User: The target is the DUF2507 domain-containing protein from Ligilactobacillus saerimneri.

Target sequence: MHKELIEQALAHPELGSTLGYELIRDMLLPSIVGEDSNFMYWAGKKLAREIALATDEDIFSFFVAANWGELTRVKSNAHQQKFTLTGPIIALRHQNNSHTPQFLLETGFLAQTIEQQTGLVTEGVLENDTKKNNKISILIQTDPKTPTSDELSPDTTPLAFTALLHPEDK

Starting binder sequence: HLTEFERHFYEQSLFQARRMEQINLRMARDNRAELAALEAGDGGGGDGDDAEERIAELREEIRKARERIAEARARIARLERILQ

Structure prediction before any mutation:
Amino acid sequence: MHKELIEQALAHPELGSTLGYELIRDMLLPSIVGEDSNFMYWAGKKLAREIALATDEDIFSFFVAANWGELTRVKSNAHQQKFTLTGPIIALRHQNNSHTPQFLLETGFLAQTIEQQTGLVTEGVLENDTKKNNKISILIQTDPKTPTSDELSPDTTPLAFTALLHPEDK
Amino acid sequence: HLTEFERHFYEQSLFQARRMEQINLRMARDNRAELAALEAGDGGGGDGDDAEERIAELREEIRKARERIAEARARIARLERILQ
């Protein structure tokens, strides 16, 4: 079901609207969930279980295609991966918000995706959320010695997202 | 009185907070072990500037992990009270 939705959306990029995106993401959703931002984090994890991205290229391409921003991994070790999220949509959202960044959806999605890829207990936090730099820092923390339980393994076929971007090459 | 949806949400938040505590306890333990190994080996004089930089990084990461542990424990206590 969601694979077909994604395919249809990717086939019609001209139907996208920054206004529609911002109304839902930065006006409507915050008014419903309030400042308790953990709901959006949980929702991001739920989405990642439904859209089980397989590779780093799938992740980075998905962020751009979903208009979540340009994701870059800037540091990695056994306990932590540090990412930055940048680009025009990040700048726009910073200008339009006087309050809390609405980036916990992305953080939860990324944490769950990495947990599924590594099989290790993983959680994420926003770090150094400074509106001045038009940059969002996401810290993904992993316990390298604690595997997730088998019951948490994804049941969904991983989505080869980069192949969906270039259907004629496949 | 919590709705069934609100209870589920707070249970998920509690689960996440407990995992945050666990992750940062592990990270602090591992970083302290690495720090101790570097400090014990410092008499060798090898890569002095690199070792000093790594030691400073480890101390800062341990400090941050302690802050995150304290935050996670406060969240756990609050969520347990809510779910009670």

Model: All structures and binding effects discussed here come from prediction, not from laboratory measurement.

User: Does I23V/R26K, in the binder's first helix, favour binding or disfavour it?

Model: The prediction strongly disfavours it. I23 rests against the target's V121, T122, E123 and Q141, whereas the shorter valine reaches only Q141. K26 preserves the salt bridge to target D143 and adds a hydrogen bond to T146, so lost packing at 23 is the likelier cause. The starting design remains the current lead.

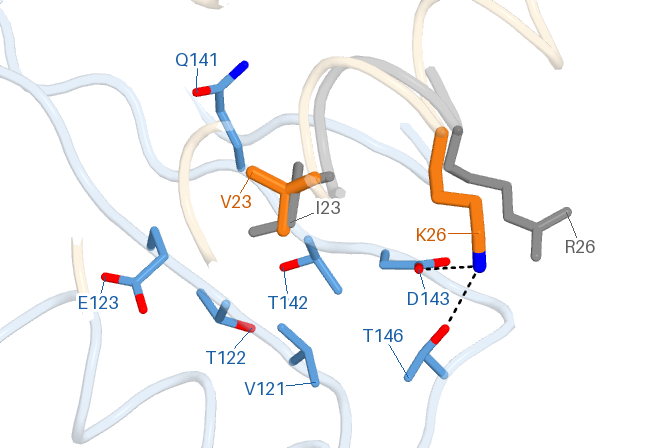
I23V/R26K near target V121, E123, Q141 and D143, with old side chains gray, new ones orange and target residues blue. These views use one predicted model apiece and draw its polar contacts as dashes; the description keeps to bonds found in a majority of the models.

User: Is the effect of I23Q/E61A on affinity positive, negative, or null?

Model: Negative, with a large predicted loss. The variant has no reliable placement, so its contacts are unknown. Glutamine makes position 23 polar, while alanine cannot form the hydrogen bond that E61, in the second helix, makes to target Q80. Either could matter.

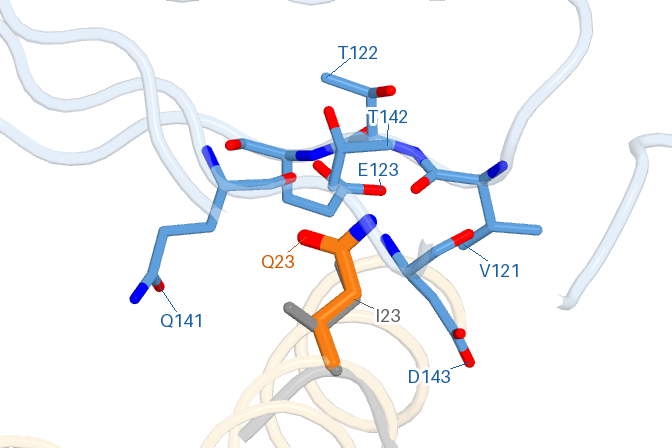
I23Q laid onto the earlier design's pose, near target V121, E123 and Q141.

User: Is Q16H/R19W tolerated without loss of affinity?

Model: No, predicted affinity falls sharply. H16 trades a hydrogen bond to target N38 for one to the G124 backbone. W19 lies against target V121, E123 and Q141 but cannot form arginine's salt bridges to E115 and E123, and the binder shifts. Losing that charge pairing plausibly outweighs the aromatic contact.

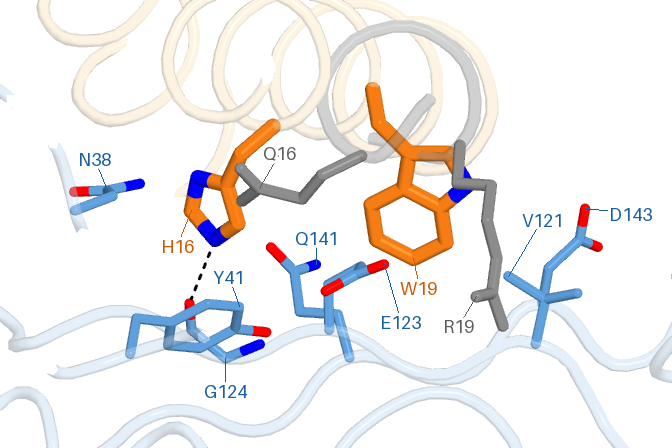
Q16H/R19W near target N38, V121, E123 and G124.

User: Would Y10F/R19Y be worth keeping for binding purposes?

Model: No, modelled binding declines steeply, and no dependable pose emerges. Binder Y10 has no consistent target contact to lose, so suspicion falls on tyrosine at 19, which removes the positive charge facing target E115 and E123.

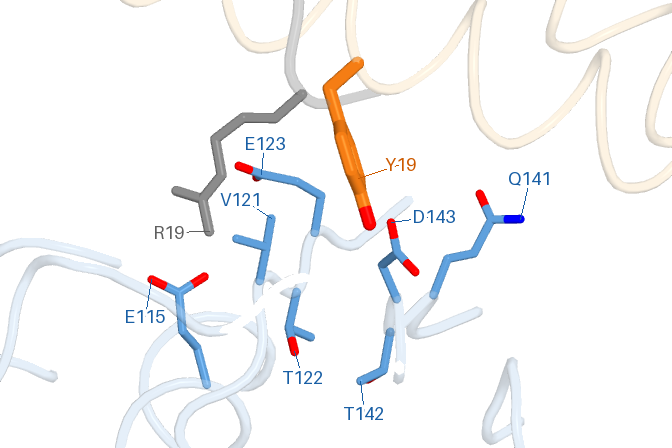
R19Y near target E115, V121 and E123.

User: Would the binder bind better or worse after I23N/E61D?

Model: Much worse, by the prediction, and its placement is uncertain. Asparagine puts a polar amide where isoleucine supplies hydrocarbon against the target's strands. Aspartate keeps the charge at 61 but may be too short to reach target Q80.

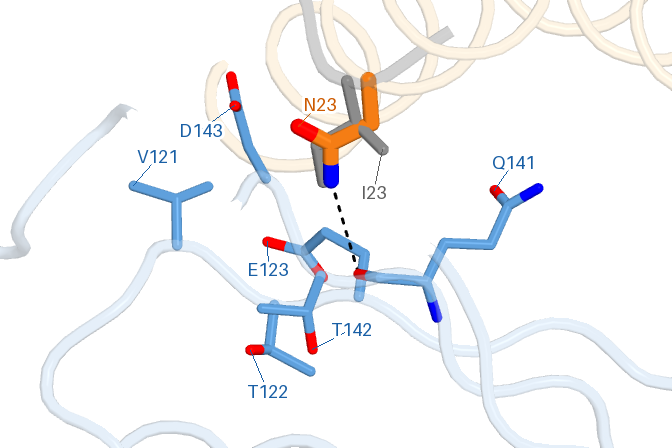
I23N near target V121, T122, E123 and Q141.

User: Does F9L/Q16Y favour binding or disfavour it?

Model: The prediction favours it, and this variant becomes the current lead. L9 keeps contact with target F39 but leaves N38. Y16 stays against target Y41 and E123, exchanging the N38 hydrogen bond for one to the G124 backbone, and binder I23 now also touches target T142. The ring may fill this site better than glutamine, though the two substitutions cannot be credited separately.

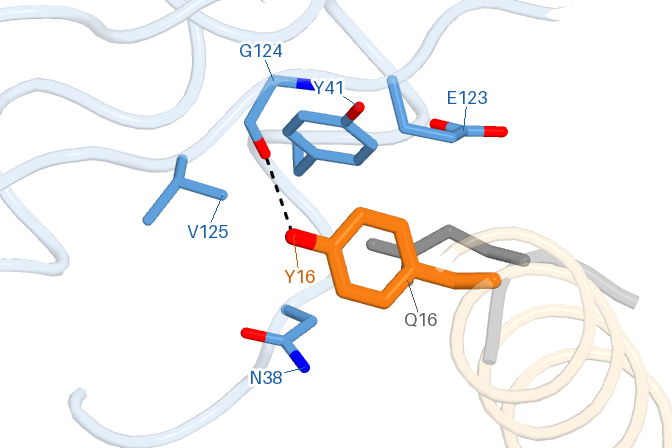
Q16Y near target N38, Y41, E123 and G124.

User: Is the effect of I23L/E57Q positive, negative, or null?

Model: Strongly negative for predicted affinity. Position 57, in the second helix, has no lasting target contact either way. L23 keeps target V121, E123 and Q141 but loses T122 and T142, and binder Q22 loses its hydrogen bond to target D143. Leucine is the same size as isoleucine but branches differently, suggesting that exact shape matters here.

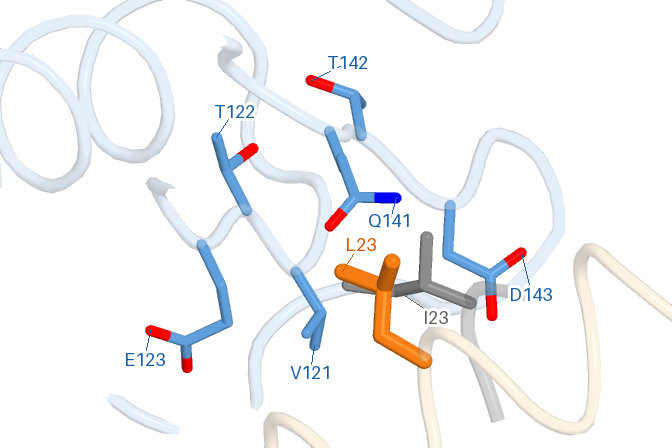
I23L near target V121, T122, Q141 and T142.

User: Is M20F/R26M, in the first helix, tolerated without loss of affinity?

Model: No, the expected loss is large. F20 touches target V125 just as methionine does. M26 contacts target H79 and D143, but being neutral it forfeits the D143 salt bridge. Binder Y16 and Q22 also lose their hydrogen bonds, and new contacts elsewhere apparently fail to compensate.

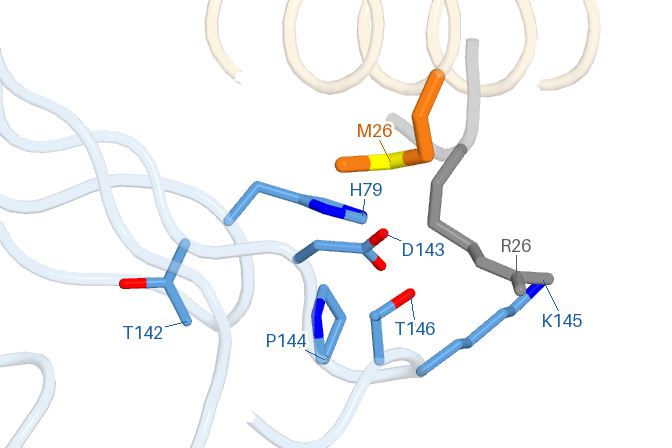
R26M near target H79, D143 and K145.

User: Would N31Y/R68F be worth keeping?

Model: Yes, predicted binding improves, making this the current lead, with F9L/Q16Y carried forward. N31, late in the first helix, only grazes target H79, whereas tyrosine rests against it and hydrogen-bonds to N77. In the second helix, R68 touches target Q141, while F68 meets V125 and L139, a hydrophobic patch suited to a nonpolar ring. Either substitution, or both, could supply the gain.

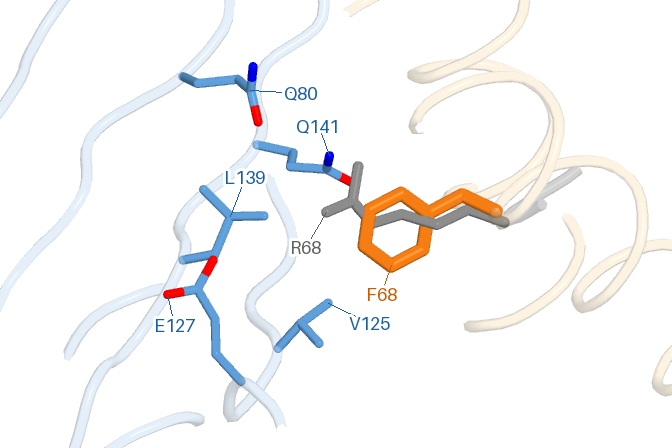
R68F near target V125, L139 and Q141.

User: Would binding be better or worse after R19W/I23N?

Model: Far worse in the prediction, with no trustworthy pose. The variant removes both the salt bridges to target E115 and E123 and the neighbouring isoleucine packing. Each substitution has already appeared in a poorly ranked variant.

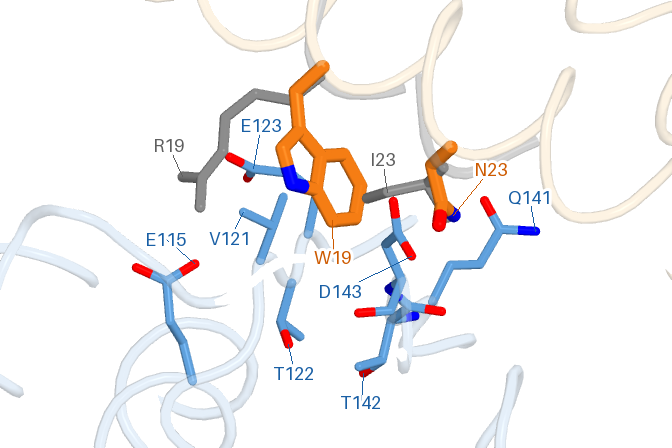
R19W/I23N laid onto the earlier design's pose, near target E115, V121, E123 and Q141.

User: Does Y16W/F68Y favour binding or disfavour it?

Model: It is predicted to disfavour it. W16 retains target Y41, E123 and the G124 backbone hydrogen bond, and Y68 retains V125 and L139, so the contacts do not explain the decline. Extra bulk at 16 or a hydroxyl near the hydrophobic patch might contribute.

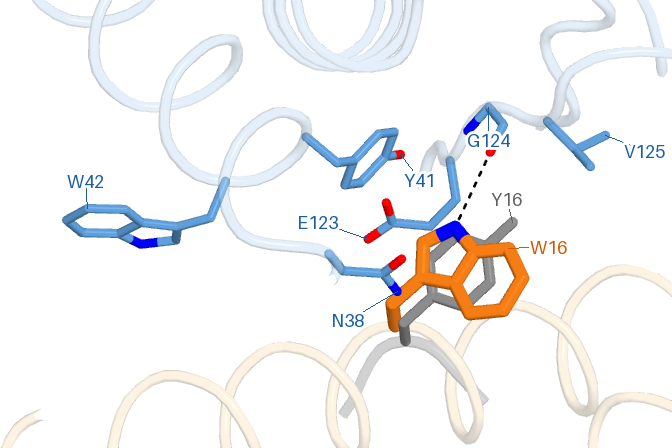
Y16W near target Y41, E123 and G124.

User: Is the effect of F68K/E71A positive, negative, or null?

Model: About null, as computed, so the current lead stays. K68 touches target Q141 instead of V125 and L139, and position 71, also in the second helix, has no steady partner in either form. The ring at 68 therefore seems dispensable, unless A71 offsets its loss. That hints, without proving it, that Y31 matters more to the earlier gain.

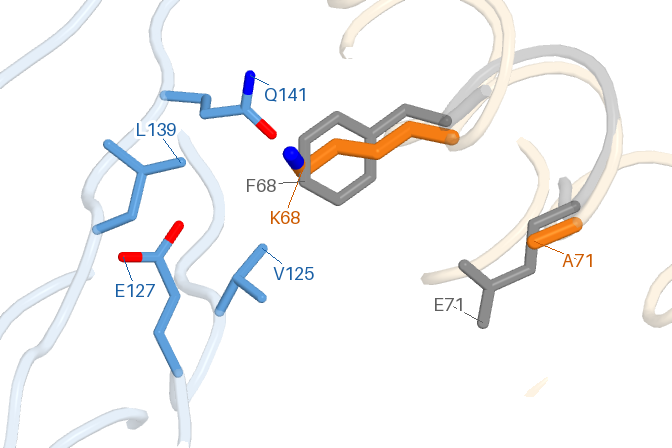
F68K/E71A near target V125, L139 and Q141.

User: Is Y16G/E61L tolerated without loss of affinity?

Model: No, predicted affinity drops. G16 gives up target Y41 and the G124 hydrogen bond, only brushing E123, and glycine also tends to destabilise helices. L61 cannot hydrogen-bond to target Q80 and scarcely reaches it. Binder Y31 loses its bond to target N77 too.

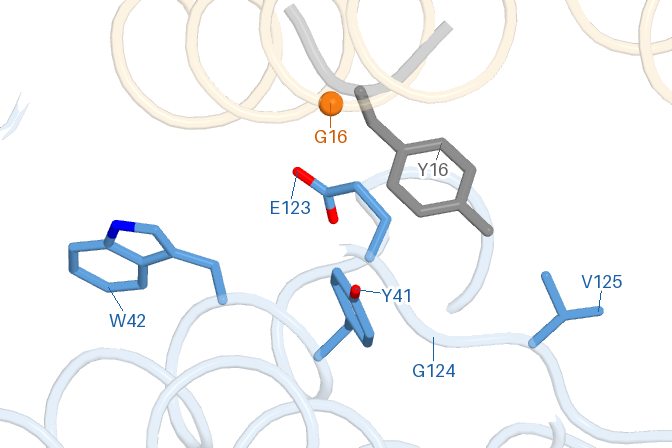
Y16G near target Y41, E123 and G124.

User: Would Q22N/R26D be worth keeping?

Model: No, binding is expected to decline. Both positions face target D143. The shorter N22 loses its hydrogen bond to it, and D26 replaces a salt bridge with neighbouring negative charges, which probably repel. The binder's hydrogen bonds to target N77 and Q80 also disappear.

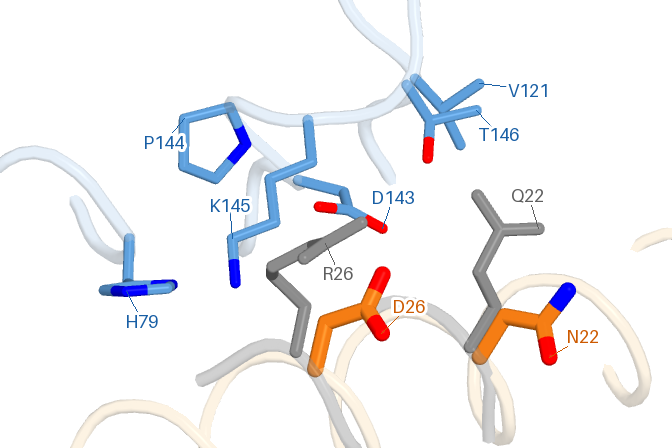
Q22N/R26D near target D143, K145 and T146.

User: Would the binder bind better or worse after I23F/Y31H?

Model: Much worse, according to the model. F23 keeps target Q141 and T142 but loses V121, T122 and E123, while H31 holds neither N77 nor H79. The binder shifts, and its Y16 loses the hydrogen bond to target G124. The ring may be too bulky for position 23, though losing Y31 could also contribute.

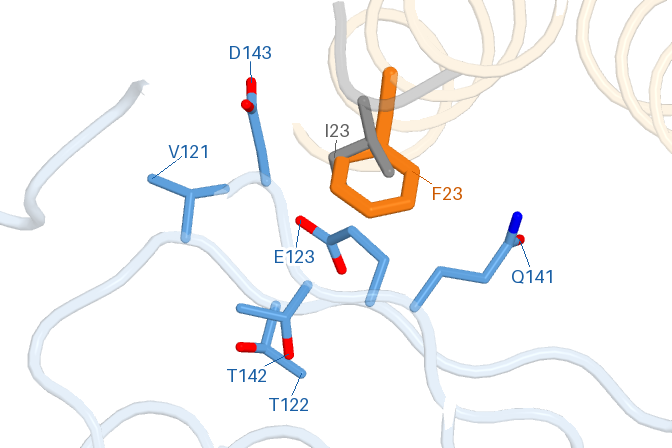
I23F near target V121, E123, Q141 and T142.

User: Does N24H/M27Q, in the first helix, favour binding or disfavour it?

Model: The prediction heavily disfavours it. H24 preserves the hydrogen bond to target Q141 and adds packing there. Q27 touches target H79 but not Q80, whereas methionine spans both. Binder Q22, Y31 and E61 also lose their hydrogen bonds, suggesting that a poorer fit here loosens the surrounding interface.

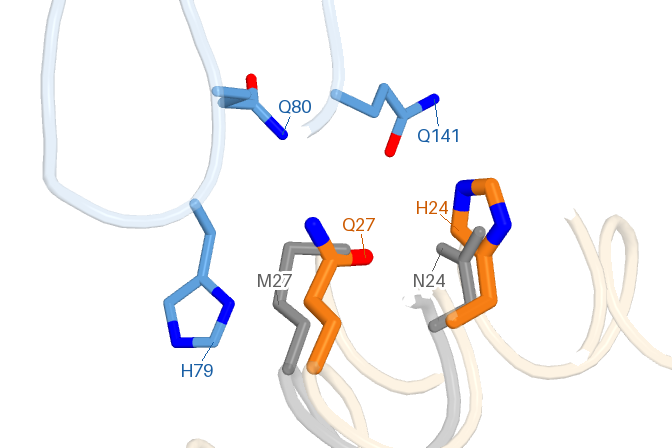
N24H/M27Q near target H79, Q80 and Q141.

User: Is the effect of L9I/I23Y positive, negative, or null?

Model: Markedly negative in the prediction, which finds no convincing pose. Isoleucine at 9 changes the branching beside target F39, and tyrosine puts a large ring where I23 fits closely. The latter is more suspect, since every variant that replaces I23 fares badly.

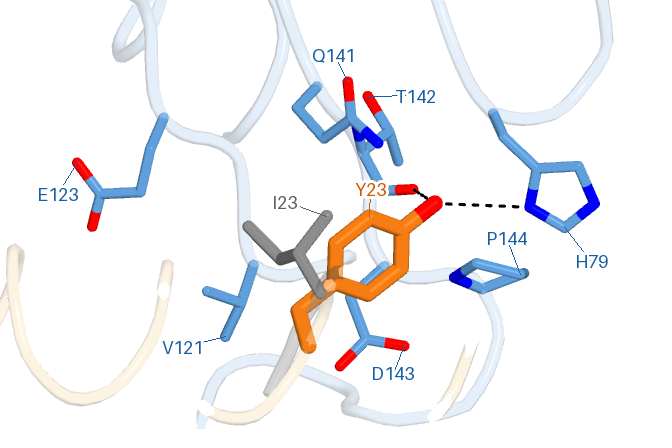
I23Y near target V121, E123, Q141 and T142.

User: Is Q22I/N24M tolerated without loss of affinity?

Model: No, much of the predicted affinity is lost. Q22 and N24 hydrogen-bond to target D143 and Q141 respectively. I22 has no stable contact, and M24 merely leans on Q141. Binder Y16 also loses target Y41 and G124. These polar target side chains appear to prefer polar partners.

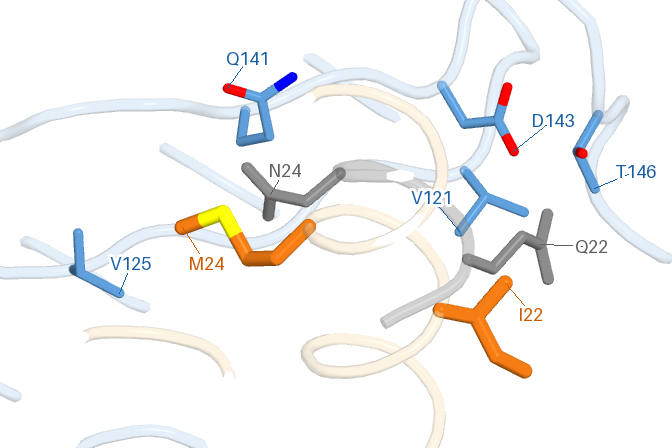
Q22I/N24M near target Q141, D143 and T146.

User: Which design is best overall, and what does this target want from a binder?

Model: The best predicted binder carries F9L/Q16Y/N31Y/R68F. It ranks above the starting design, and its interface is modelled with confidence.

Final sequence: HLTEFERHLYEQSLFYARRMEQINLRMARDYRAELAALEAGDGGGGDGDDAEERIAELREEIRKAREFIAEARARIARLERILQ

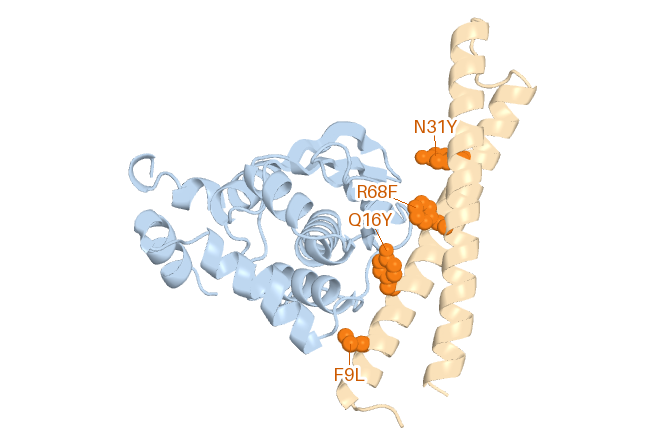
The final complex, with the target pale blue, the binder pale orange and side chains that differ from the start as orange spheres.

The predictions favour an interface carried by the binder's first helix, although all the substitutions come in pairs, so individual roles are inferred. At its centre they favour isoleucine at 23, fitted against target V121 to E123, Q141 and T142. Beside it, arginine at 19 pairs with target E115 and E123, and arginine at 26 with D143. Glutamine at 22 and asparagine at 24 supply hydrogen bonds to target D143 and Q141, and methionine at 27 covers H79 and Q80.

Further out, they favour tyrosine at 16, against target Y41 and the G124 backbone, and tyrosine at 31, against N77 and H79. Nonpolar binder residues at 5 and 9 cover target F39. In the second helix, glutamate at 61 reaches target Q80, while position 68 appears to accept phenylalanine or lysine.

The predictions argue against changing the size, branching or polarity of residue 23, removing the positive charge at 19 or 26, and making 22 and 24 nonpolar. They give no support to adding bulk for its own sake, since variants with large new rings at 19, 20 or 23 all rank far lower.